The target was a type II bacterial toxin-antitoxin system ParE-like toxin domain-containing protein.

Target sequence: MKTSFKRPFAQYVKKATKPLRLAIEDEVEMICETPEIGELKAGDLADVRVYKFRFNQQEYLIAYRSPTRNTPVEFMIIDFYQIGTHENFYDKLKQYLRHDKNPREI

Starting antibody Fv, numbered sequentially along each chain: VH: EVQLVQSGAEVKKPGSSVKVSCKASGGSFKNYAVSWVRQAPGQGLEWMGVIIFISGTTNYAQKFQGRVTITADESTSTAYMELSSLRSEDTAVYYCARRRFNTSKDLSWGQGTLVTVSS VL: NFMLTQPHSVSESPGKTVTISCTRSSGDIDISSVQWYQQRPGSAPTTVIYEWRKRPSGVPDRFSGSIDSSSNSASLTISGLKTEDEADYYCQSNDDITDAMVFGGGTKLTVL

In silico complex, binder last:
């Protein structure tokens, strides 16, 4: 399983404290082990999943796209789009995806 | 497939309390959320509250805040719902429903527990 | 807090198709998945659709789910109606923040 970290995700992790960054890494590993663990989204967020975890009594959301079951194992990539708290999370995510600087695979 | 088995029917007097149990047979509540949902005769489904096992977080519908307590016992794989200050309008079938705490996948329902509140 | 609105009842003849709507009052239908439950008299609810359109194992493919983001609604469609499909049907979605289950008011399906 290969991973791809998009700019909003990577920038958030870069600014995170070391304890939060380590927690994020553990949750990314959980997603890689069980890509369907996050809740599936639809519409403008089609094929995106959002996984929630808590760290120091704050809930965090990770937006990612899991491989389709038609994807050969050697080409399976999990794309990590965004991490943050609930505030404006979906509006920011929709805005990022609409820019389509890297066309989504459908 | 996990089976949720609930405690048996109860008849209660107004002003008393009832505690309904929900046991996961062949599974557990770890990594799950358990909701309690009731249905009065001839009525729809009404959510009462949820417990997220891994965090211990509970949340109750405003209608039941102060009267409902939802707990879980990991050692027995059992969730409980206690409703106090019973009234006749609390007569209903009480269901537990278990789902993974991050998704609606694997949702399963208990068989229901009839609670009758009468004088 | 949001509400899910369903028609009170629908009816249709065996072999025909019925669609039951579920309209969400606020927040995007796309963010929190929609489930559909079937409940026969005297029985617990059972899941016929989850995640807007997916069928659990054992549910016939004549049951299908869909969404319409423009009307902020989801639908359950039952084709090839059988008399055994006569039941109450509930849509349900979770509040994204509180994990509260929110149910529609239920739809009584009569197969005439």
């Amino acid at each position: 399983m290969k991973t791809s970290f998009k700019r909003p995700f990577a920038q958030y992790v870069k600014k995170a404290t070391k304890p939060l960054r380590l927690a994020i890494e553990d949750e990314v590993e959980m997603i890689c082990e069980t890509p369907e663990i996050g809740e599936l989204k639809a519409g403008d967020l089609a094929d995106v999943r959002v996984y929630k975890f808590r760290f120091n009594q704050q809930e965090y959301l990770i937006a990612y796209r899991s491989p389709t079951r038609n994807t050969p194992v050697e080409f399976m990539i999990i794309d990590f789009y965004q991490i943050g708290t609930h505030e404006n999370f979906y509006d920011k995510l929709k805005q990022y995806l609409r820019h389509d600087k890297n066309p989504r695979e459908i | 497939e996990v089976q949720l088995v609930q405690s048996g029917a109860e008849v209660k007097k107004p002003g008393s309390s009832v505690k309904v149990s929900c046991k996961a047979s062949g599974g557990s509540f770890k990594n799950y959320a358990v909701s309690w949902v009731r249905q009065a005769p001839g009525q729809g489904l009404e959510w009462m509250g949820v417990i997220i096992f891994i965090s211990g977080t509970t949340n109750y519908a405003q209608k039941f805040q102060g009267r409902v307590t939802i707990t879980a016992d990991e050692s027995t794989s059992t969730a409980y719902m206690e409703l106090s200050s019973l009234r006749s309008e609390d007569t209903a079938v009480y269901y537990c429903a278990r789902r993974r705490f991050n998704t609606s996948k694997d949702l399963s329902w208990g068989q229901g527990t009839l609670v009758t509140v009468s004088s | 807090n949001f509400m899910l609105t369903q028609p009170h009842s629908v009816s249709e003849s065996p072999g025909k198709t019925v669609t039951i709507s579920c309209t969400r009052s606020s927040g995007d239908i796309d963010i929190s998945s929609v489930q559909w439950y079937q409940q026969r008299p005297g029985s617990a609810p059972t899941t016929v659709i989850y995640e807007w359109r997916k069928r659990p194992s054992g549910v016939p493919d004549r049951f299908s789910g869909s969404i319409d983001s423009s009307s902020n609604s989801a639908s359950l469609t039952i084709s090839g109606l059988k008399t055994e499909d006569e039941a109450d049907y509930y849509c349900q979605s979770n509040d994204d923040i509180t994990d509260a289950m929110v149910f529609g008011g239920g739809t009584k399906l009569t197969v005439l």

All structures and binding effects here came from computation, not measurement.

## Candidate 1: heavy-chain 103

The variant with T to N at heavy-chain position 103 was predicted to bind the target better. In CDR-H3, T103 had made no stable contact, whereas N103 hydrogen-bonded to the backbone of target E36 and I37 and rested against E39. The longer amide probably reached backbone groups that threonine could not. The substitution was carried forward.

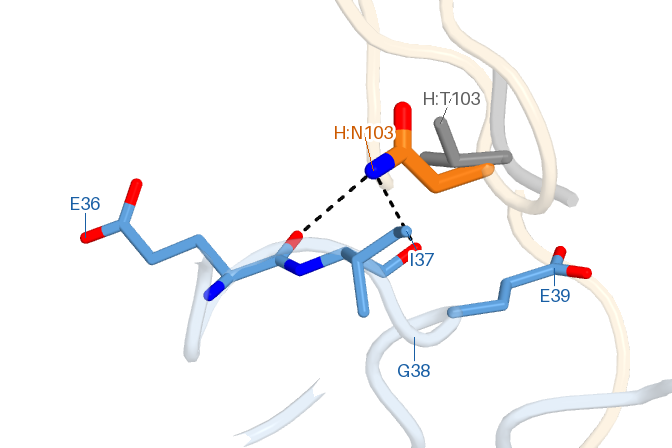
T to N at heavy-chain position 103 with target E36 to E39, showing the old side chain in gray, the new in orange and the target in blue. The close-ups each come from a single predicted structure, whose polar contacts are dashed; the text goes by what most predictions agree on, which may be fewer bonds.

## Candidate 2: light-chain 51 and 97

Relative to the best design so far, E to V at light-chain position 51 with I to F at position 97 greatly weakened the predicted association. The positions still touched target L40 and H86, respectively, but heavy-chain K105 lost its salt bridge to target E36. The contacts did not reveal which substitution did the damage, and both were dropped.

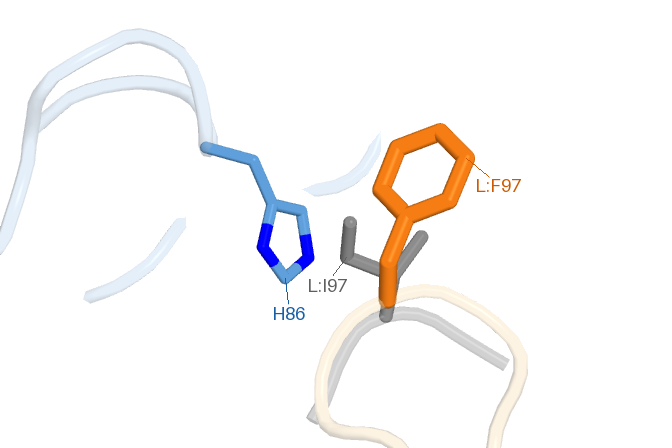
I to F at light-chain position 97, with target H86.

## Candidate 3: heavy-chain 103, light-chain 52

According to the prediction, the variant with N to Y at heavy-chain position 103 and W to S at light-chain position 52 bound worse than the best design so far. Y103 lay against target E36 without asparagine's backbone hydrogen bonds. S52 only grazed target A42, where tryptophan had covered L40, K41 and A42. Either loss could explain the result.

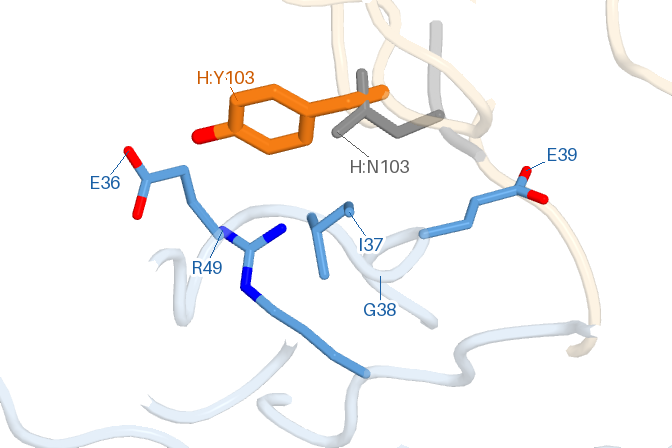
N to Y at heavy-chain position 103, with target E36 to E39 and R49.

## Candidate 4: heavy-chain 103, light-chain 31

Engineering in N to H at heavy-chain position 103 and I to F at light-chain position 31 made the binder a much looser predicted partner. H103 kept the hydrogen bond to the backbone of target E36 but lost the one to I37. F31 kept isoleucine's contacts with target K41 and Y90 and added L45 and K94. Either ring may have fitted poorly despite the extra packing.

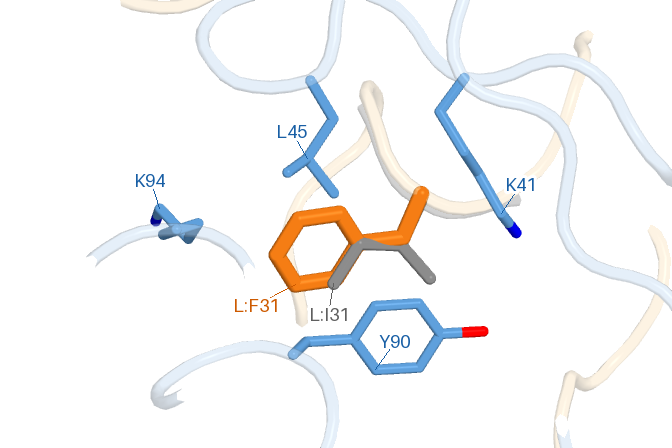
I to F at light-chain position 31, with target K41, L45, Y90 and K94.

## Candidate 5: light-chain 30

The variant with D to G at light-chain position 30 was predicted to bind about as well as the best design so far, and was not kept. Packing against target A42 and G43 disappeared, but the hydrogen bond between this residue's backbone and that of A42 survived, suggesting that the aspartate side chain contributed little.

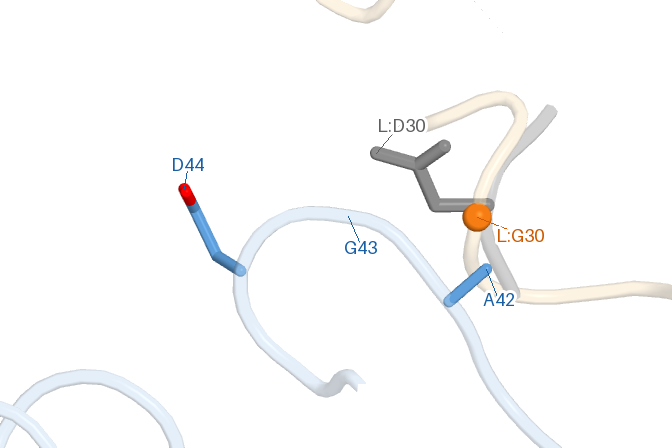
D to G at light-chain position 30, with target A42, G43 and D44.

## Candidate 6: heavy-chain 101

Relative to the best design so far, F to Y at heavy-chain position 101 left the computed association essentially unaltered. Phenylalanine had only brushed target I37, Y51 and K52, while tyrosine leaned on K52 and hydrogen-bonded to E59. That bond may only have repaid the cost of removing water from the hydroxyl. F101 stayed.

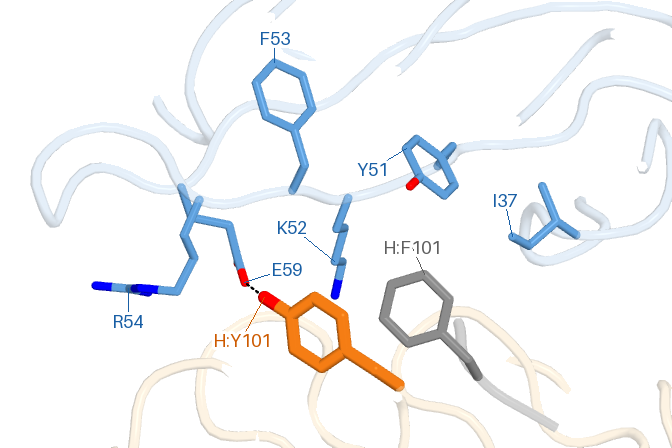
F to Y at heavy-chain position 101, with target I37, Y51, K52 and E59.

## Candidate 7: light-chain 30 and 31

According to the prediction, the variant with D to F at light-chain position 30 and I to W at position 31 bound far worse. The original residues had made backbone hydrogen bonds with target A42 and K41. Neither replacement could be placed reliably, so crowding by the adjacent rings remained only a guess.

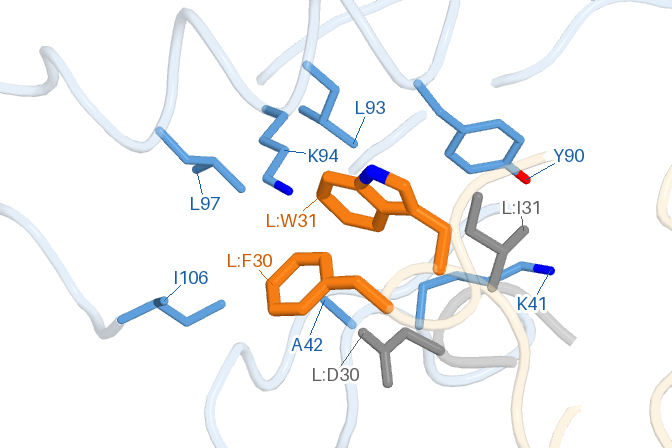
D to F at light-chain position 30 and I to W at position 31, with target K41, A42, Y90 and K94.

## Candidate 8: heavy-chain 31, light-chain 32

With N to K at heavy-chain position 31 and S to N at light-chain position 32, the binder became a tighter predicted partner. K31 only grazed target T34, from a position that had lacked a stable contact. N32 hydrogen-bonded to target E39, which serine had scarcely reached. Light-chain D96 also gained a hydrogen bond to target H86 and lost a salt bridge to K41. Neither substitution was tested alone, and both were carried forward alongside heavy-chain N103.

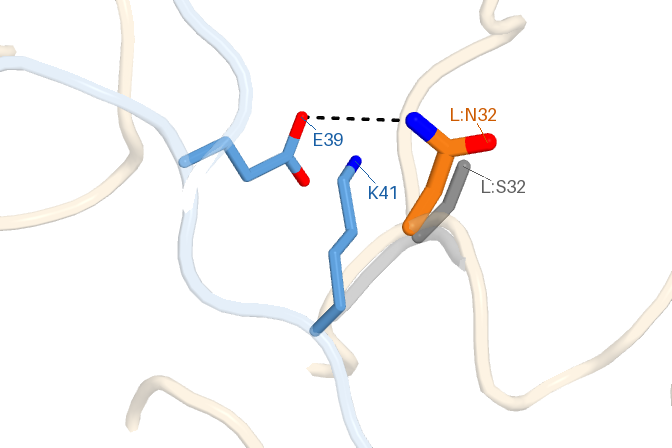
S to N at light-chain position 32, with target E39 and K41.

## Candidate 9: heavy-chain 102

The variant with N to I at heavy-chain position 102 was predicted to bind worse than the best design so far. N102 had packed against target I37 and Y51 and hydrogen-bonded to the backbone of E39 and K52. Isoleucine held no lasting contact, and heavy-chain N103 and K105 lost their polar links too. The asparagine appeared to anchor the surrounding loop.

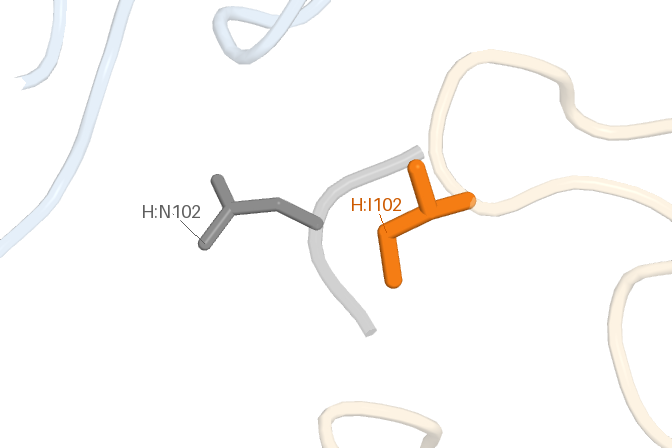
N to I at heavy-chain position 102, with the old binder overlaid on the new pose and no target residue near enough to draw.

## Candidate 10: heavy-chain 34 and 102

Relative to the best design so far, V to M at heavy-chain position 34 with N to I at position 102 sharply weakened the modelled association. I102 retained only packing against target I37, and neighbouring CDR-H3 contacts again fell away. Position 34 did not engage the target with either residue, so the contacts left the larger drop unexplained.

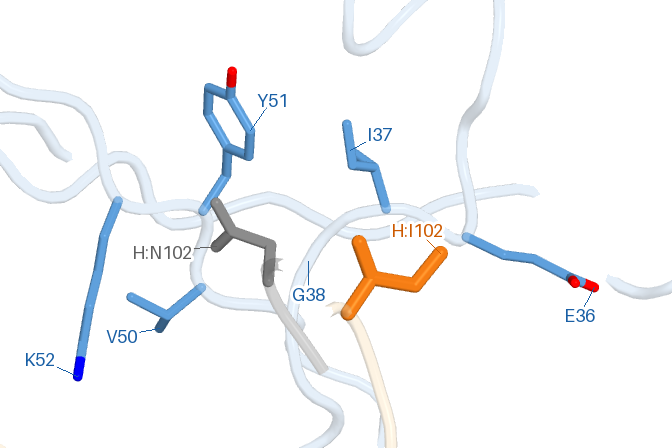
N to I at heavy-chain position 102, with target I37, Y51 and K52.

## Candidate 11: heavy-chain 100 and 101

According to the prediction, the variant with R to L at heavy-chain position 100 and F to Y at position 101 bound much like the best design so far. Unlike arginine, L100 settled against target E36 and I37, while position 101 moved from target I37 to Y51 and K52. Heavy-chain N102 lost its packing against target I37, and light-chain D96 its bond to target H86, so gains and losses may have cancelled. Neither substitution was kept.

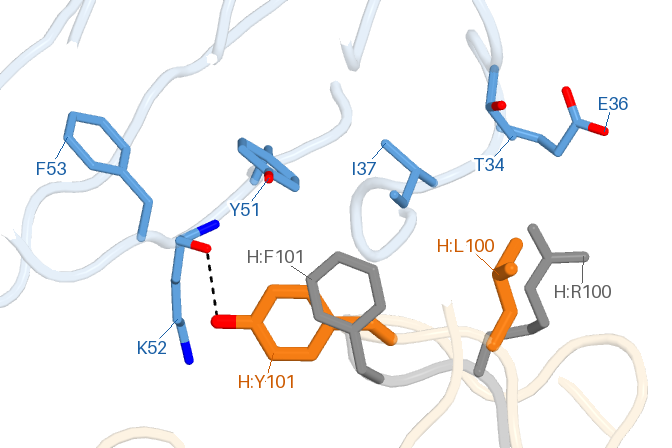
R to L at heavy-chain position 100 and F to Y at position 101, with target E36, I37, Y51 and K52.

## Candidate 12: light-chain 31 and 33

Introducing I to V at light-chain position 31 and S to M at position 33 gave the target a far looser predicted partner. V31 preserved the contacts with target K41 and Y90. M33 packed against target E39 and L40 but lost serine's backbone hydrogen bond to E39, and heavy-chain N102 lost its bonds to target E39 and K52. Methionine's bulk may have displaced CDR-H3, though it was not tested alone.

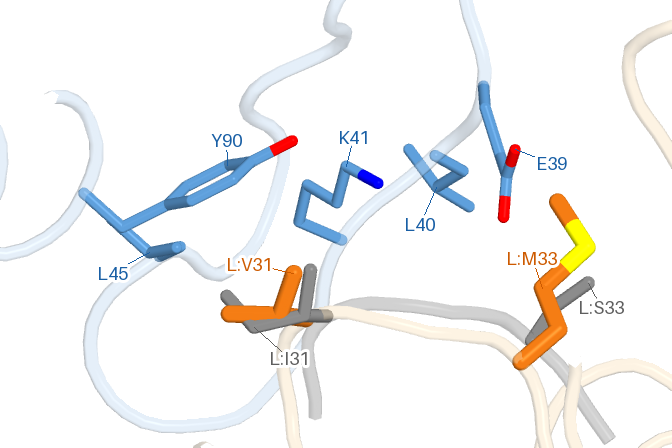
I to V at light-chain position 31 and S to M at position 33, with target E39, L40, K41 and Y90.

## Candidate 13: heavy-chain 100

The variant with R to E at heavy-chain position 100 was predicted to bind about as well as the best design so far. Neither residue held a stable target contact, which probably explained why reversing the charge mattered so little. R100 stayed.

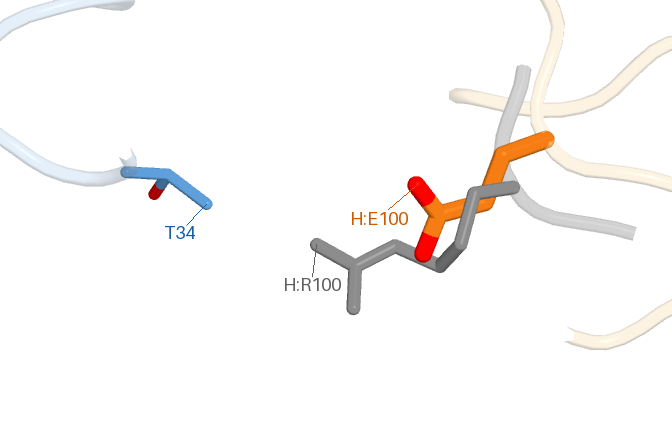
R to E at heavy-chain position 100, with target T34.

## Candidate 14: heavy-chain 102, light-chain 96

Relative to the best design so far, N to L at heavy-chain position 102 with D to Y at light-chain position 96 greatly weakened the predicted association. L102 merely rested on target K52, without asparagine's hydrogen bonds. Y96 packed broadly and bonded to the backbone of target V50, but gave up aspartate's salt bridge to K52 and hydrogen bonds to H86 and Y90. The added packing apparently could not replace the polar contacts lost across the pair.

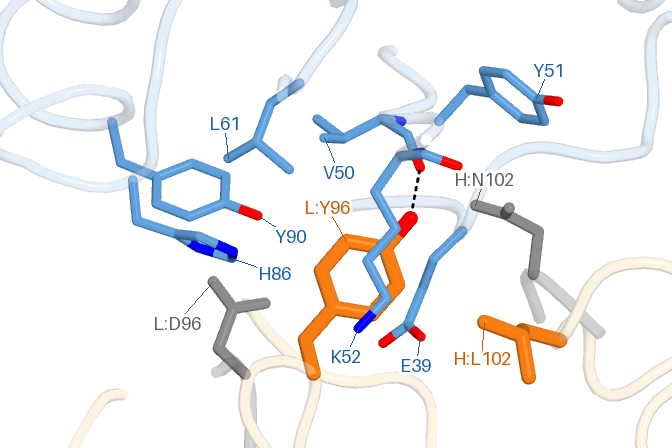
N to L at heavy-chain position 102 and D to Y at light-chain position 96, with target V50, K52, H86 and Y90.

## Candidate 15: heavy-chain 57, light-chain 54

According to the prediction, the variant with T to R at heavy-chain position 57 and K to R at light-chain position 54 bound about the same, and it was not kept. Unlike threonine, R57 touched target R54, although their like charges may have offset the packing. Light-chain R54 stayed near target R49, as lysine had, and also approached the positive R69.

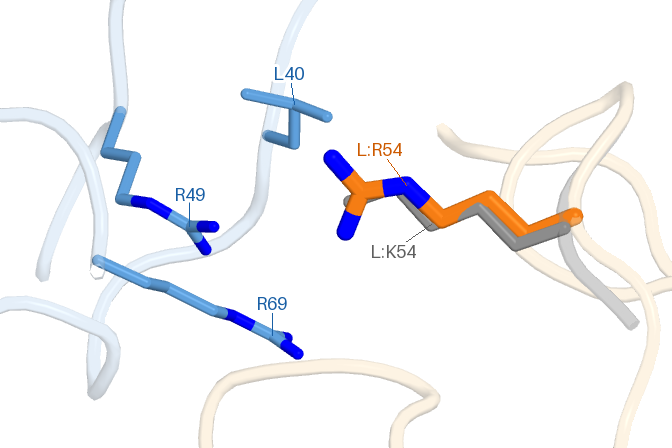
K to R at light-chain position 54, with target L40, R49 and R69.

## Candidate 16: light-chain 30

With D to W at light-chain position 30, the binder became a looser predicted partner. Tryptophan kept the contacts with target A42 and G43 and added L45 and K94, yet heavy-chain K105 lost its salt bridge to target E36. Since glycine had been tolerated here, added bulk seemed a likelier cause than lost charge.

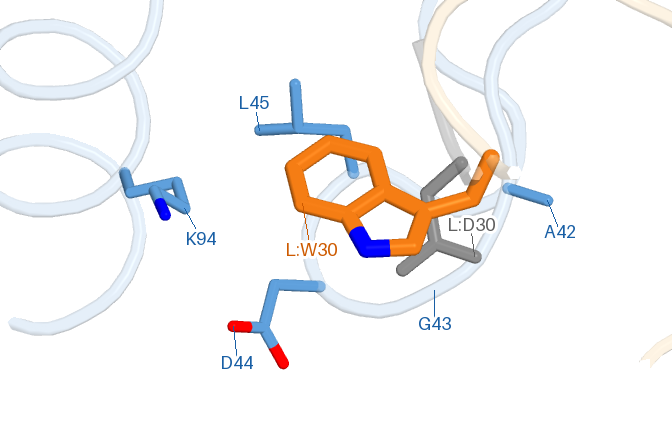
D to W at light-chain position 30, with target A42, G43, L45 and K94.

## The resulting design and its interface

Candidate 8 was the best overall and was predicted to bind far better than the start, with a confidently modelled interface. It carried T to N at heavy-chain position 103, N to K at heavy-chain position 31 and S to N at light-chain position 32.

Final sequence: VH: EVQLVQSGAEVKKPGSSVKVSCKASGGSFKKYAVSWVRQAPGQGLEWMGVIIFISGTTNYAQKFQGRVTITADESTSTAYMELSSLRSEDTAVYYCARRRFNNSKDLSWGQGTLVTVSS VL: NFMLTQPHSVSESPGKTVTISCTRSSGDIDINSVQWYQQRPGSAPTTVIYEWRKRPSGVPDRFSGSIDSSSNSASLTISGLKTEDEADYYCQSNDDITDAMVFGGGTKLTVL

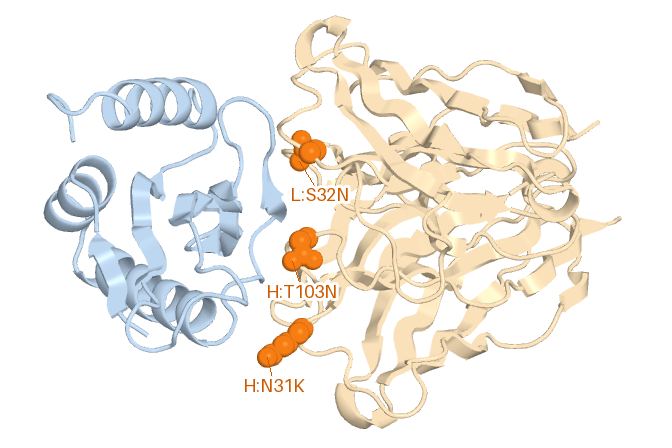
The final complex, with the target in pale blue, the binder in pale orange and side chains changed from the start as orange spheres.

The predictions favored compact polar residues that hydrogen-bonded along target E36 to E39 and at K52. Asparagine at heavy-chain positions 102 and 103 had the clearest support. Light-chain N32 and S33 at target E39, and light-chain D96 at target K52, H86 and Y90, fitted the same pattern, but were tested only in pairs. The same caveat applied to the hydrophobic packing of light-chain I31 on target Y90 and light-chain W52 across target L40 to A42. A positive residue at heavy-chain position 105 also looked worth keeping, since every candidate that lost its salt bridge to target E36 fared worse.

Heavy-chain positions 57, 100 and 101 and light-chain position 54 tolerated the substitutions tried, without predicted gain. The predictions disfavored aliphatic replacements for heavy-chain N102, tryptophan at light-chain position 30, and pairs that added bulk at light-chain positions 31, 33, 96 or 97, even where the larger side chain touched more of the target.